# Reshaping a minibinder against a RES family NAD+ phosphorylase

The surface this binder covers is built from a helix of the target and a neighbouring strand that runs into a loop. The target is a RES family NAD+ phosphorylase from Rhodocytophaga, and the sequence used may represent a single domain. The binder is a helical miniprotein of 79 residues.

Target sequence: MQLFRITTEKWARDLSGNGGLYVSGRWHHKGIPVIYTATTRALAVLEKVVHVDAASTPDQYVILTLELPDDISFEEILIENLPKDWGKLSHNIANTSRFPASLVQSEATSILLADMGTAWLQATTSLALKVPSAILTKEKNVLLNPAHKQAKDIKIVSVDPFKFDPRLL

Starting binder sequence: MKKLKDVKLSDEFWEEFIEFEADAVKLKKKGKPTKKELKKLLTKLEIFQKKIKNDEGFFKSAFEYSLKRYDRAFKRLAK

Computed backbone of the complex, before any changes:
Amino acid sequence: MQLFRITTEKWARDLSGNGGLYVSGRWHHKGIPVIYTATTRALAVLEKVVHVDAASTPDQYVILTLELPDDISFEEILIENLPKDWGKLSHNIANTSRFPASLVQSEATSILLADMGTAWLQATTSLALKVPSAILTKEKNVLLNPAHKQAKDIKIVSVDPFKFDPRLL
Amino acid sequence: MKKLKDVKLSDEFWEEFIEFEADAVKLKKKGKPTKKELKKLLTKLEIFQKKIKNDEGFFKSAFEYSLKRYDRAFKRLAK
């Protein structure tokens, strides 16, 4: 299975997930290694552009193509098992004061989603957690657990230079 | 890629759990819960623990993590 991630050229070959130690996300609390990926390159671009600050955007992005072994276990979070506001802006990933309250999750929802992903990371029961995309709800993102024993079997298939079209910023 | 088994939880369960988390967040911001407020949340915590005890999948682990985190936070607030 191929997965896609946009990162900087400097960090392209670092699959430690150590960014998760310093930054929280929709599906994890700050303080645990995790790798976020998308199931398509287009989804990876959409996921990145909504979190990019144009004033501090680096010019040296790459798109990683990752390959997972075919015989891995995964877990999946289904939309039907989530609160109604799960796809709204997370308190974990945005300065919510910049947005109308109607676009923002309850704090309880932000905590719940991060608890689900963090519990999965700590349990180390599978390499991959398939999650719905908040941007395109019929599409999937995949979290990878760098602490899982199969993480060493993830292969970097390609590292392709990527630059956002200026009209997207 | 192999999918692990999950138990489907009702909409009512999710609504109750979101209310519980909202109450817990409010108490944490307050910083000094009353004995009544803390007892109410601990009682709800026990109810959720009972509801998930037969789940064999991912949600049991996720809710046990959440419930342990709240139990630690409530004990800290009780000091």

All structures and binding effects described here are computed, and none has been tested by experiment. Each candidate adds substitutions to the current lead, the best design so far, and is compared with it.

## Candidate 1

The first candidate is K3→V + E21→S, in the binder's opening loop and first helix, respectively. The starting design cannot be placed reliably on the target, so the old residues have no assignable contacts.

This variant is predicted to bind more tightly than the start and becomes the current lead. V3 grazes target L78, and S21 rests against target A108. A small serine may fit against the target helix more easily than a charged glutamate, though either substitution could be responsible.

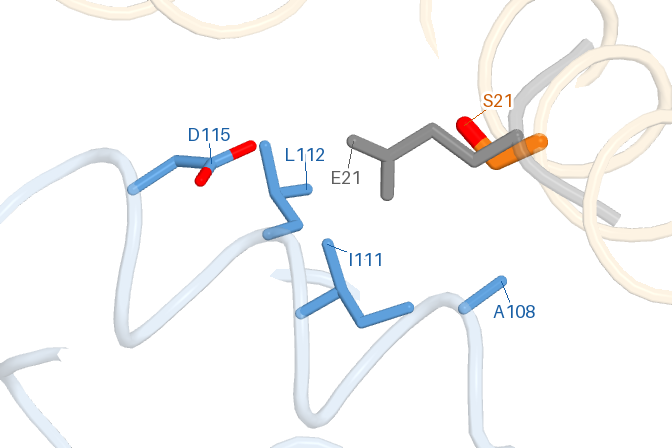
E21→S near target A108, I111, L112 and D115, with the old side chain in gray, the new one in orange and target residues in blue. The close-ups each come from a single predicted structure, whose polar contacts are dashed; a bond that most other predictions lack is treated as absent in the text.

## Candidate 2

F59→M replaces an aromatic ring in the binder's third helix that lies against target N81 and M116.

In our computational screen, the substitution is predicted to strengthen binding, and it is kept. M59 touches the same partners, while binder K5 loses contact with target L78. The contacts do not explain the gain, but flexible methionine may settle into this spot more comfortably than a rigid ring.

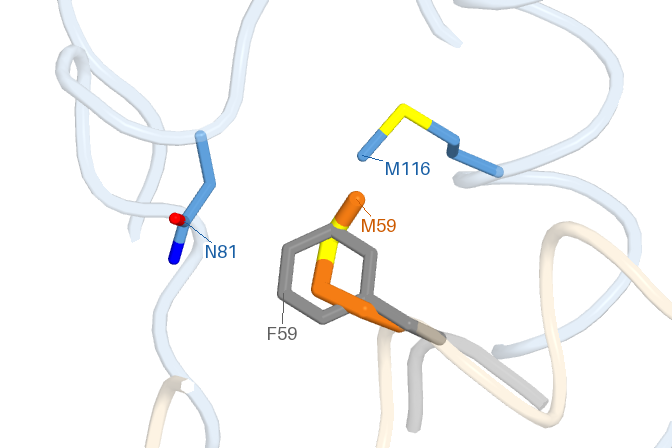
F59→M beside target N81 and M116.

## Candidate 3

L9→I + S66→A alters a loop leucine that only brushes target N81 and a third-helix serine that hydrogen-bonds to target D115.

With this pair, the binder is expected to be on par with the current lead, which stays in place. I9 sits against target N81 and hydrogen-bonds to it through its own backbone. A66 touches target D115 without a hydrogen bond, and binder F58 gains contact with target L129. The gains and the loss may offset each other.

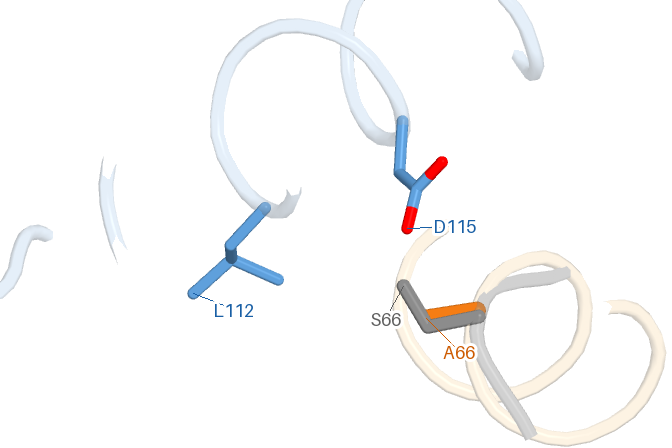
S66→A beside target L112 and D115.

## Candidate 4

W14→Y + I18→L changes adjacent turns of the first helix. W14 lies against target N81, L82, P83 and L112, and I18 against target P83.

The variant is predicted to bind more tightly than the current lead, and both substitutions carry forward. Y14 keeps target L82 and P83 as partners and hydrogen-bonds to the backbone of N81. L18 spans target P83 and A108, and binder F58 picks up target L129. Together, the two residues plausibly improve the fit where the target's loop meets its helix.

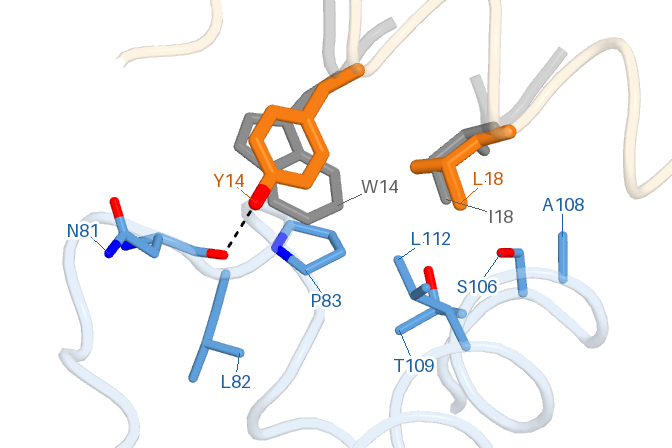
W14→Y + I18→L among target N81, L82, P83, S106, A108, T109 and L112.

## Candidate 5

M59→S puts a short, polar side chain in place of the third-helix methionine that contacts target N81 and M116.

The screen predicts weaker binding, so methionine stays. S59 makes no lasting contact with the target. Phenylalanine and methionine both reach across this gap, and serine is probably too short to do so.

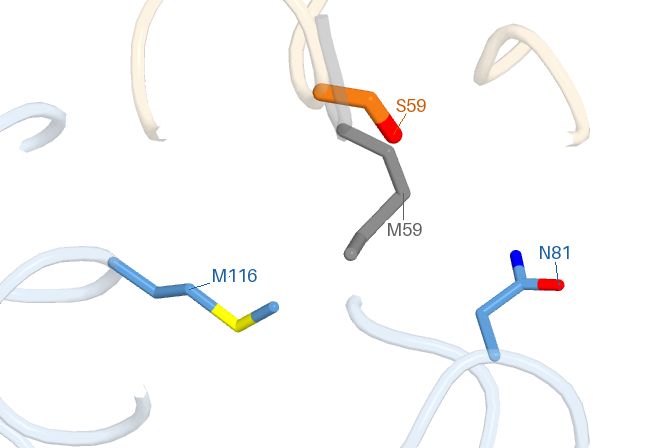
M59→S with target N81 and M116.

## Candidate 6

S21→F introduces a large ring in the first helix, where serine rests against target A108.

The result is expected to be a far poorer binder than the current lead and is dropped. F21 touches target A108, I111 and L112, but binder L18, F63 and S66 lose their packing against target A108, L112 and D115, respectively. The ring seems to act as a wedge, making its own contacts at the expense of the surrounding interface.

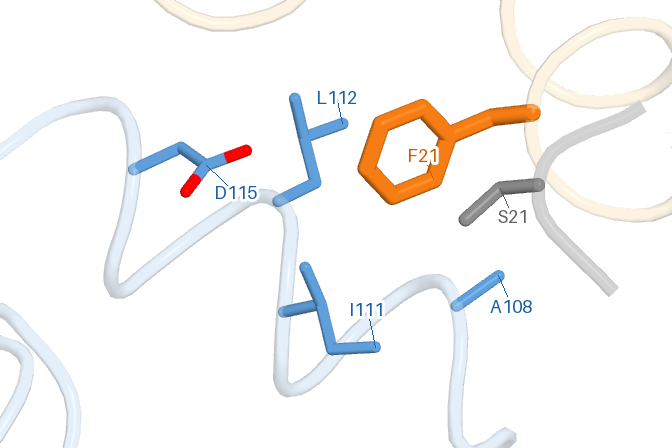
S21→F facing target A108, I111, L112 and D115.

## Candidate 7

D6→Q lengthens and neutralizes an opening-loop residue that only skims target N81.

This variant is predicted to bind about as tightly as the current lead and is not retained. Q6 hydrogen-bonds to the backbone of target E76 and leans on target L78. The cost of ordering a flexible loop may cancel what those contacts offer.

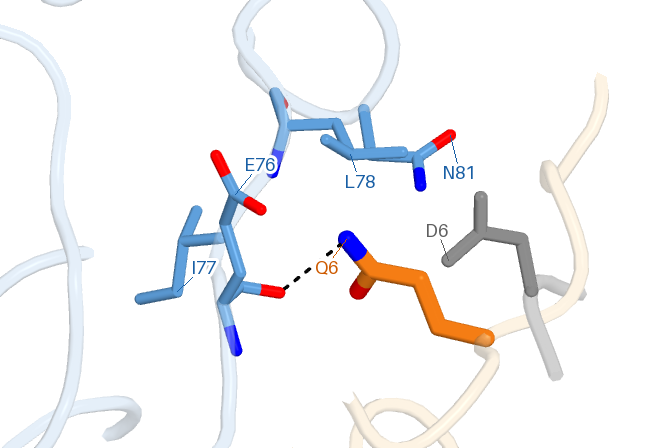
D6→Q near target E76, I77, L78 and N81.

## Candidate 8

V7→S + S66→T changes a loop valine in marginal contact with target N81 and the third-helix serine that touches and hydrogen-bonds to target D115.

In the screen, the pair is predicted to weaken binding greatly, and the lead is unchanged. Both new residues keep their predecessors' contacts, and binder V25 gains one with target E107, so the contacts leave the drop unexplained. V7 might support the binder's own fold, but this candidate cannot separate the two substitutions.

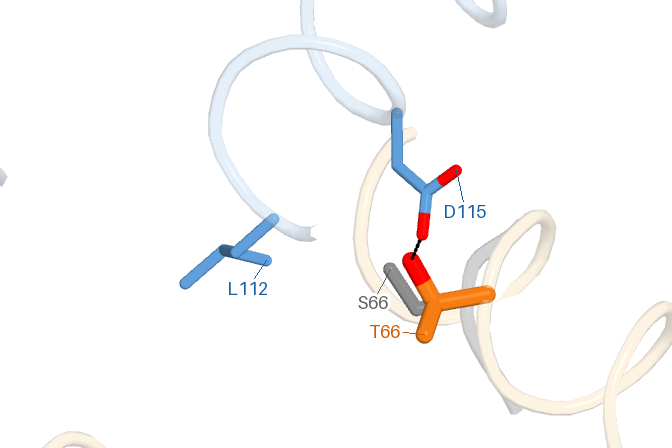
S66→T beside target L112 and D115.

## Candidate 9

Y65→M replaces a third-helix tyrosine lying across target D115, T118 and A119.

The modelled result is a poorer binder than the current lead, and it is set aside. M65 keeps the same partners, binder A62 meets target D115, and binder R69 hydrogen-bonds to target H29. However, binder F58, M59 and S66 lose packing against target M116, N81 and D115, respectively. In this background, the third helix may shift into a less favorable position.

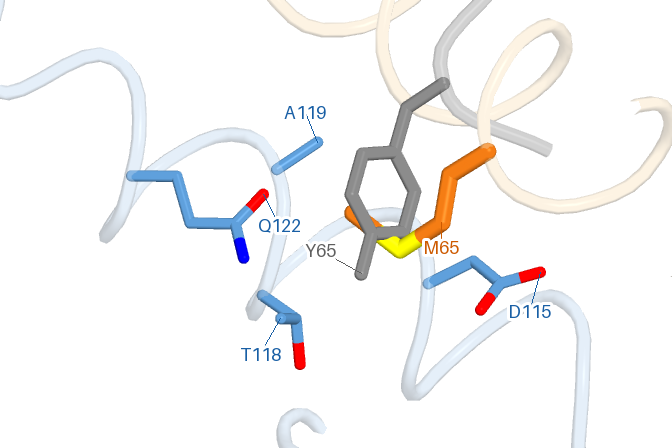
Y65→M with target D115, T118, A119 and Q122.

## Candidate 10

L9→V shortens a loop residue that has no persistent contact with the target.

The variant is predicted to bind about as tightly as the current lead, so leucine remains. V9 only grazes target N81. A conservative change at the edge of the interface probably has little to act on.

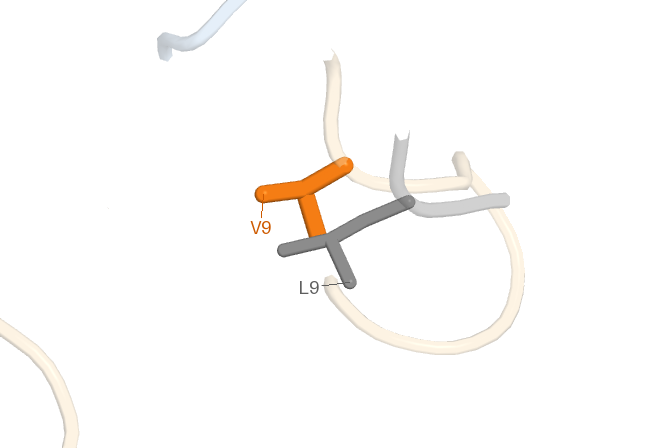
L9→V, with no target residue close enough to be drawn.

## Candidate 11

D11→Q + V25→L + Y65→M involves two helices. In the first, D11 has no stable target contact, and V25 just reaches target E107 and I111. In the third, Y65 covers target D115, T118 and A119.

Our screen predicts stronger binding, and all three substitutions enter the lead. Q11 hydrogen-bonds to the backbone of target L82, L25 nestles against target E107, A108 and I111, and M65 keeps the tyrosine's partners. Binder M1, L4 and Y14 gain contacts with target I72, S73 and M116, respectively. Meanwhile, binder S21 leaves target A108, binder M59 leaves target N81, and binder S66 loses its hydrogen bond to target D115.

Because Y65→M alone is unfavorable, the gain plausibly comes from the longer reach at positions 11 and 25, although their shares are unknown.

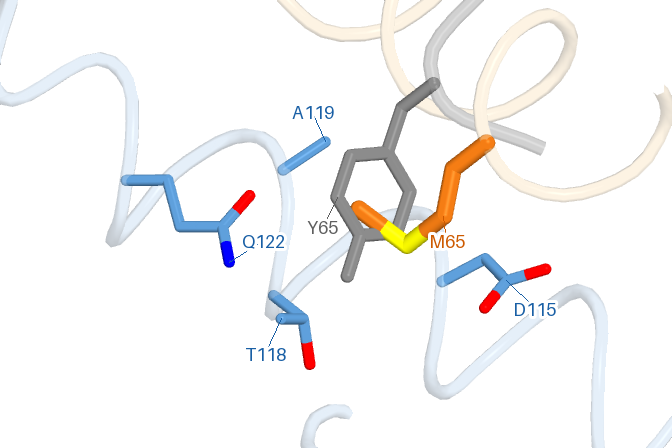
Y65→M alongside target D115, T118, A119 and Q122.

## Candidate 12

S66→T adds a methyl group to a third-helix serine that now only brushes target D115.

The result is expected to be a better binder and becomes the current lead. T66 hydrogen-bonds to target D115 through both its side chain and its backbone. Binder R69 gains a hydrogen bond to target H29 and contact with target I111, and binder Q11 bonds to the backbone of target K84. The binder's M1 loses contact with target M1, I72 and F74.

Threonine's branch may hold its hydroxyl in a useful orientation. The drop in candidate 8 therefore probably reflects V7→S or the different background.

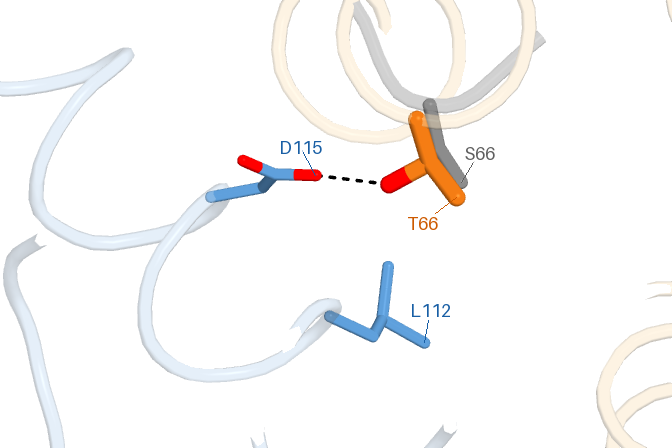
S66→T with target L112 and D115.

## Candidate 13

E15→P replaces a first-helix glutamate that lightly touches target K84.

This variant is predicted to bind less tightly than the current lead and is discarded. P15 has no lasting target contact, and binder Q11 loses its hydrogen bonds to the backbone of target L82 and K84. Proline lacks the amide hydrogen a helix relies on, so it likely distorts the turn that positions Q11.

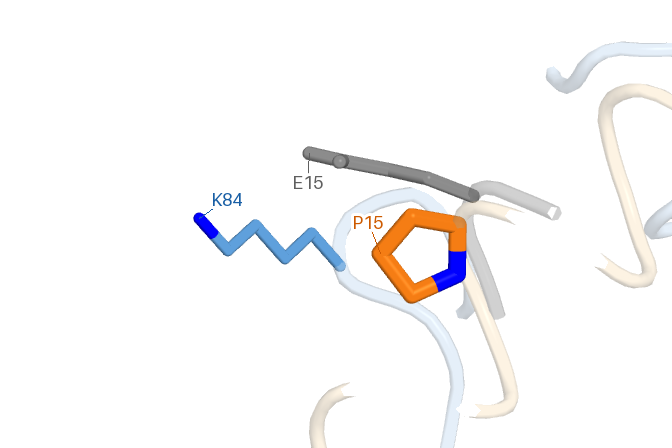
E15→P near target K84.

## Candidate 14

G57→R places a long, charged side chain in the loop before the third helix, where glycine makes no sustained target contact.

The screen predicts much weaker binding, so glycine stays. R57 does not engage the target either. Binder A62 loses contact with target D115, while binder L4 gains one with target E75, which hardly explains so large an effect. Glycine may allow a backbone turn that sets up the third helix.

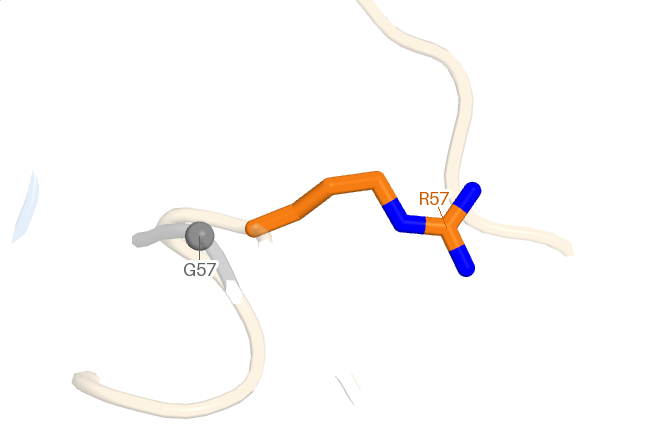
G57→R, with no target residue near enough to appear.

## Candidate 15

Y14→W + Y70→F exchanges two tyrosines. In the first helix, Y14 hydrogen-bonds to the backbone of target N81 and contacts target N81, L82, P83 and L112. In the third, Y70 skims target I111.

The pair gives what is expected to be a poorer binder, and both tyrosines remain. W14 keeps those interactions and adds target M116, while F70 has no stable contact. Hydrogen bonds disappear between binder Q11 and target K84, the binder's T66 backbone and target D115, and binder R69 and target H29. Either the larger ring or the missing hydroxyl could unsettle this network.

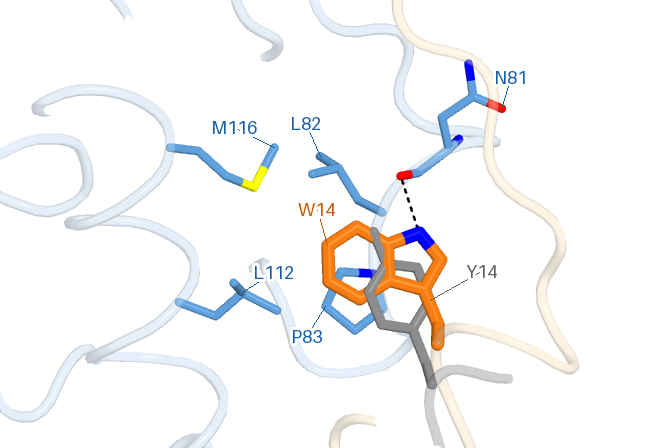
Y14→W among target N81, L82, P83, L112 and M116.

## Candidate 16

A62→G removes a third-helix methyl group that sits against target D115 and M116.

The variant is predicted to bind about as tightly as the current lead, and alanine is retained. G62 makes only glancing contact with target L112, D115, M116 and A119, while binder F63 gains target M116. That neighbour may compensate for the missing methyl group.

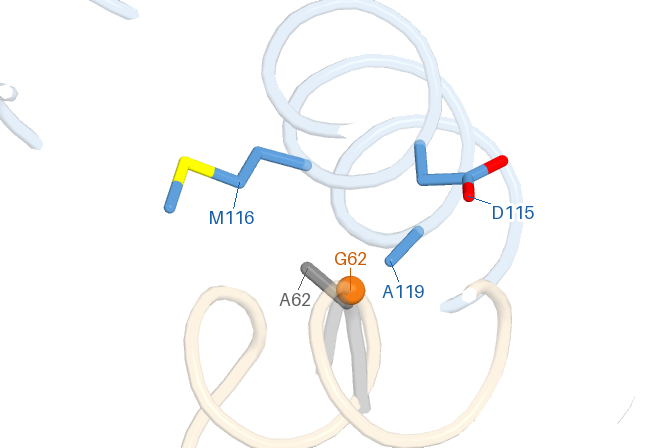
A62→G facing target D115, M116 and A119.

## Candidate 17

Q11→E + L25→R adds two charges to the first helix. Q11 hydrogen-bonds to the backbone of target L82 and K84 and rests on K84. L25 contacts target E107, A108 and I111.

In our screen, the pair is predicted to weaken binding sharply, and neither substitution is kept. E11 forms a salt bridge with target K84 but gives up the backbone bonds, since glutamate cannot donate hydrogen bonds as glutamine does. R25 forms a salt bridge with target E107 but loses A108.

Binder F17 also leaves target L112, and the hydrogen bonds from the binder's T66 backbone to target D115 and from binder R69 to target H29 vanish. Binder K2 gains a backbone bond with target F74, and binder L4 meets target E75. Exposed salt bridges seem a poor trade for the lost interactions, though neither substitution can be blamed alone.

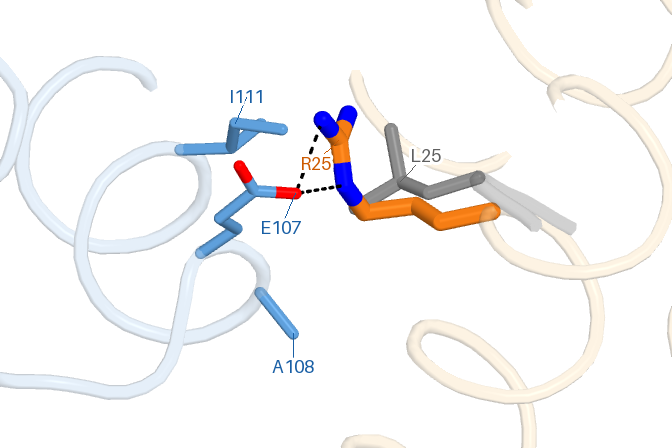
L25→R beside target E107, A108 and I111.

## What this target wants from a binder

The best design is candidate 12, which carries K3→V + D11→Q + W14→Y + I18→L + E21→S + V25→L + F59→M + Y65→M + S66→T. It is predicted to bind far better than the start, and its interface is modelled with confidence.

Final binder sequence: MKVLKDVKLSQEFYEEFLEFSADALKLKKKGKPTKKELKKLLTKLEIFQKKIKNDEGFMKSAFEMTLKRYDRAFKRLAK

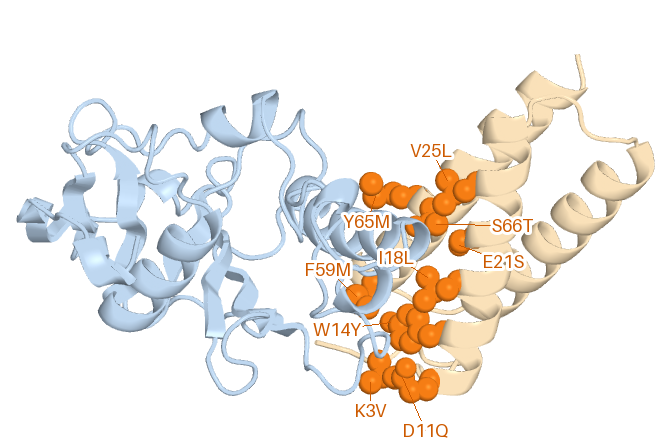
The final complex, with the target in pale blue, the binder in pale orange and side chains that differ from the start as orange spheres.

On the binder's first helix, the predictions favor hydrogen-bond donors, Q11 and Y14, facing the backbone of the target's N81–K84 loop. Hydrophobic F17, L18 and L25 together cover target P83, A108, I111 and L112. Position 21 is best kept small, and binder K29 pairs with target E107.

On the third helix, they favor a flexible, nonpolar M59 against target M116, a small residue at 62, and T66 and R69 as polar partners for target D115. Binder F58 lies among target E75, I77, A119, W120 and L129, while binder F63 and M65 extend the packing along the target helix.

The predictions argue against bulk at binder position 21, serine at 59, proline at 15 and arginine in place of G57. They also disfavor the paired charges at 11 and 25, and cast suspicion on serine at 7. Added contacts at loop positions 6 and 9 bring no clear predicted gain, so a substitution is best judged by its effect on the whole interface.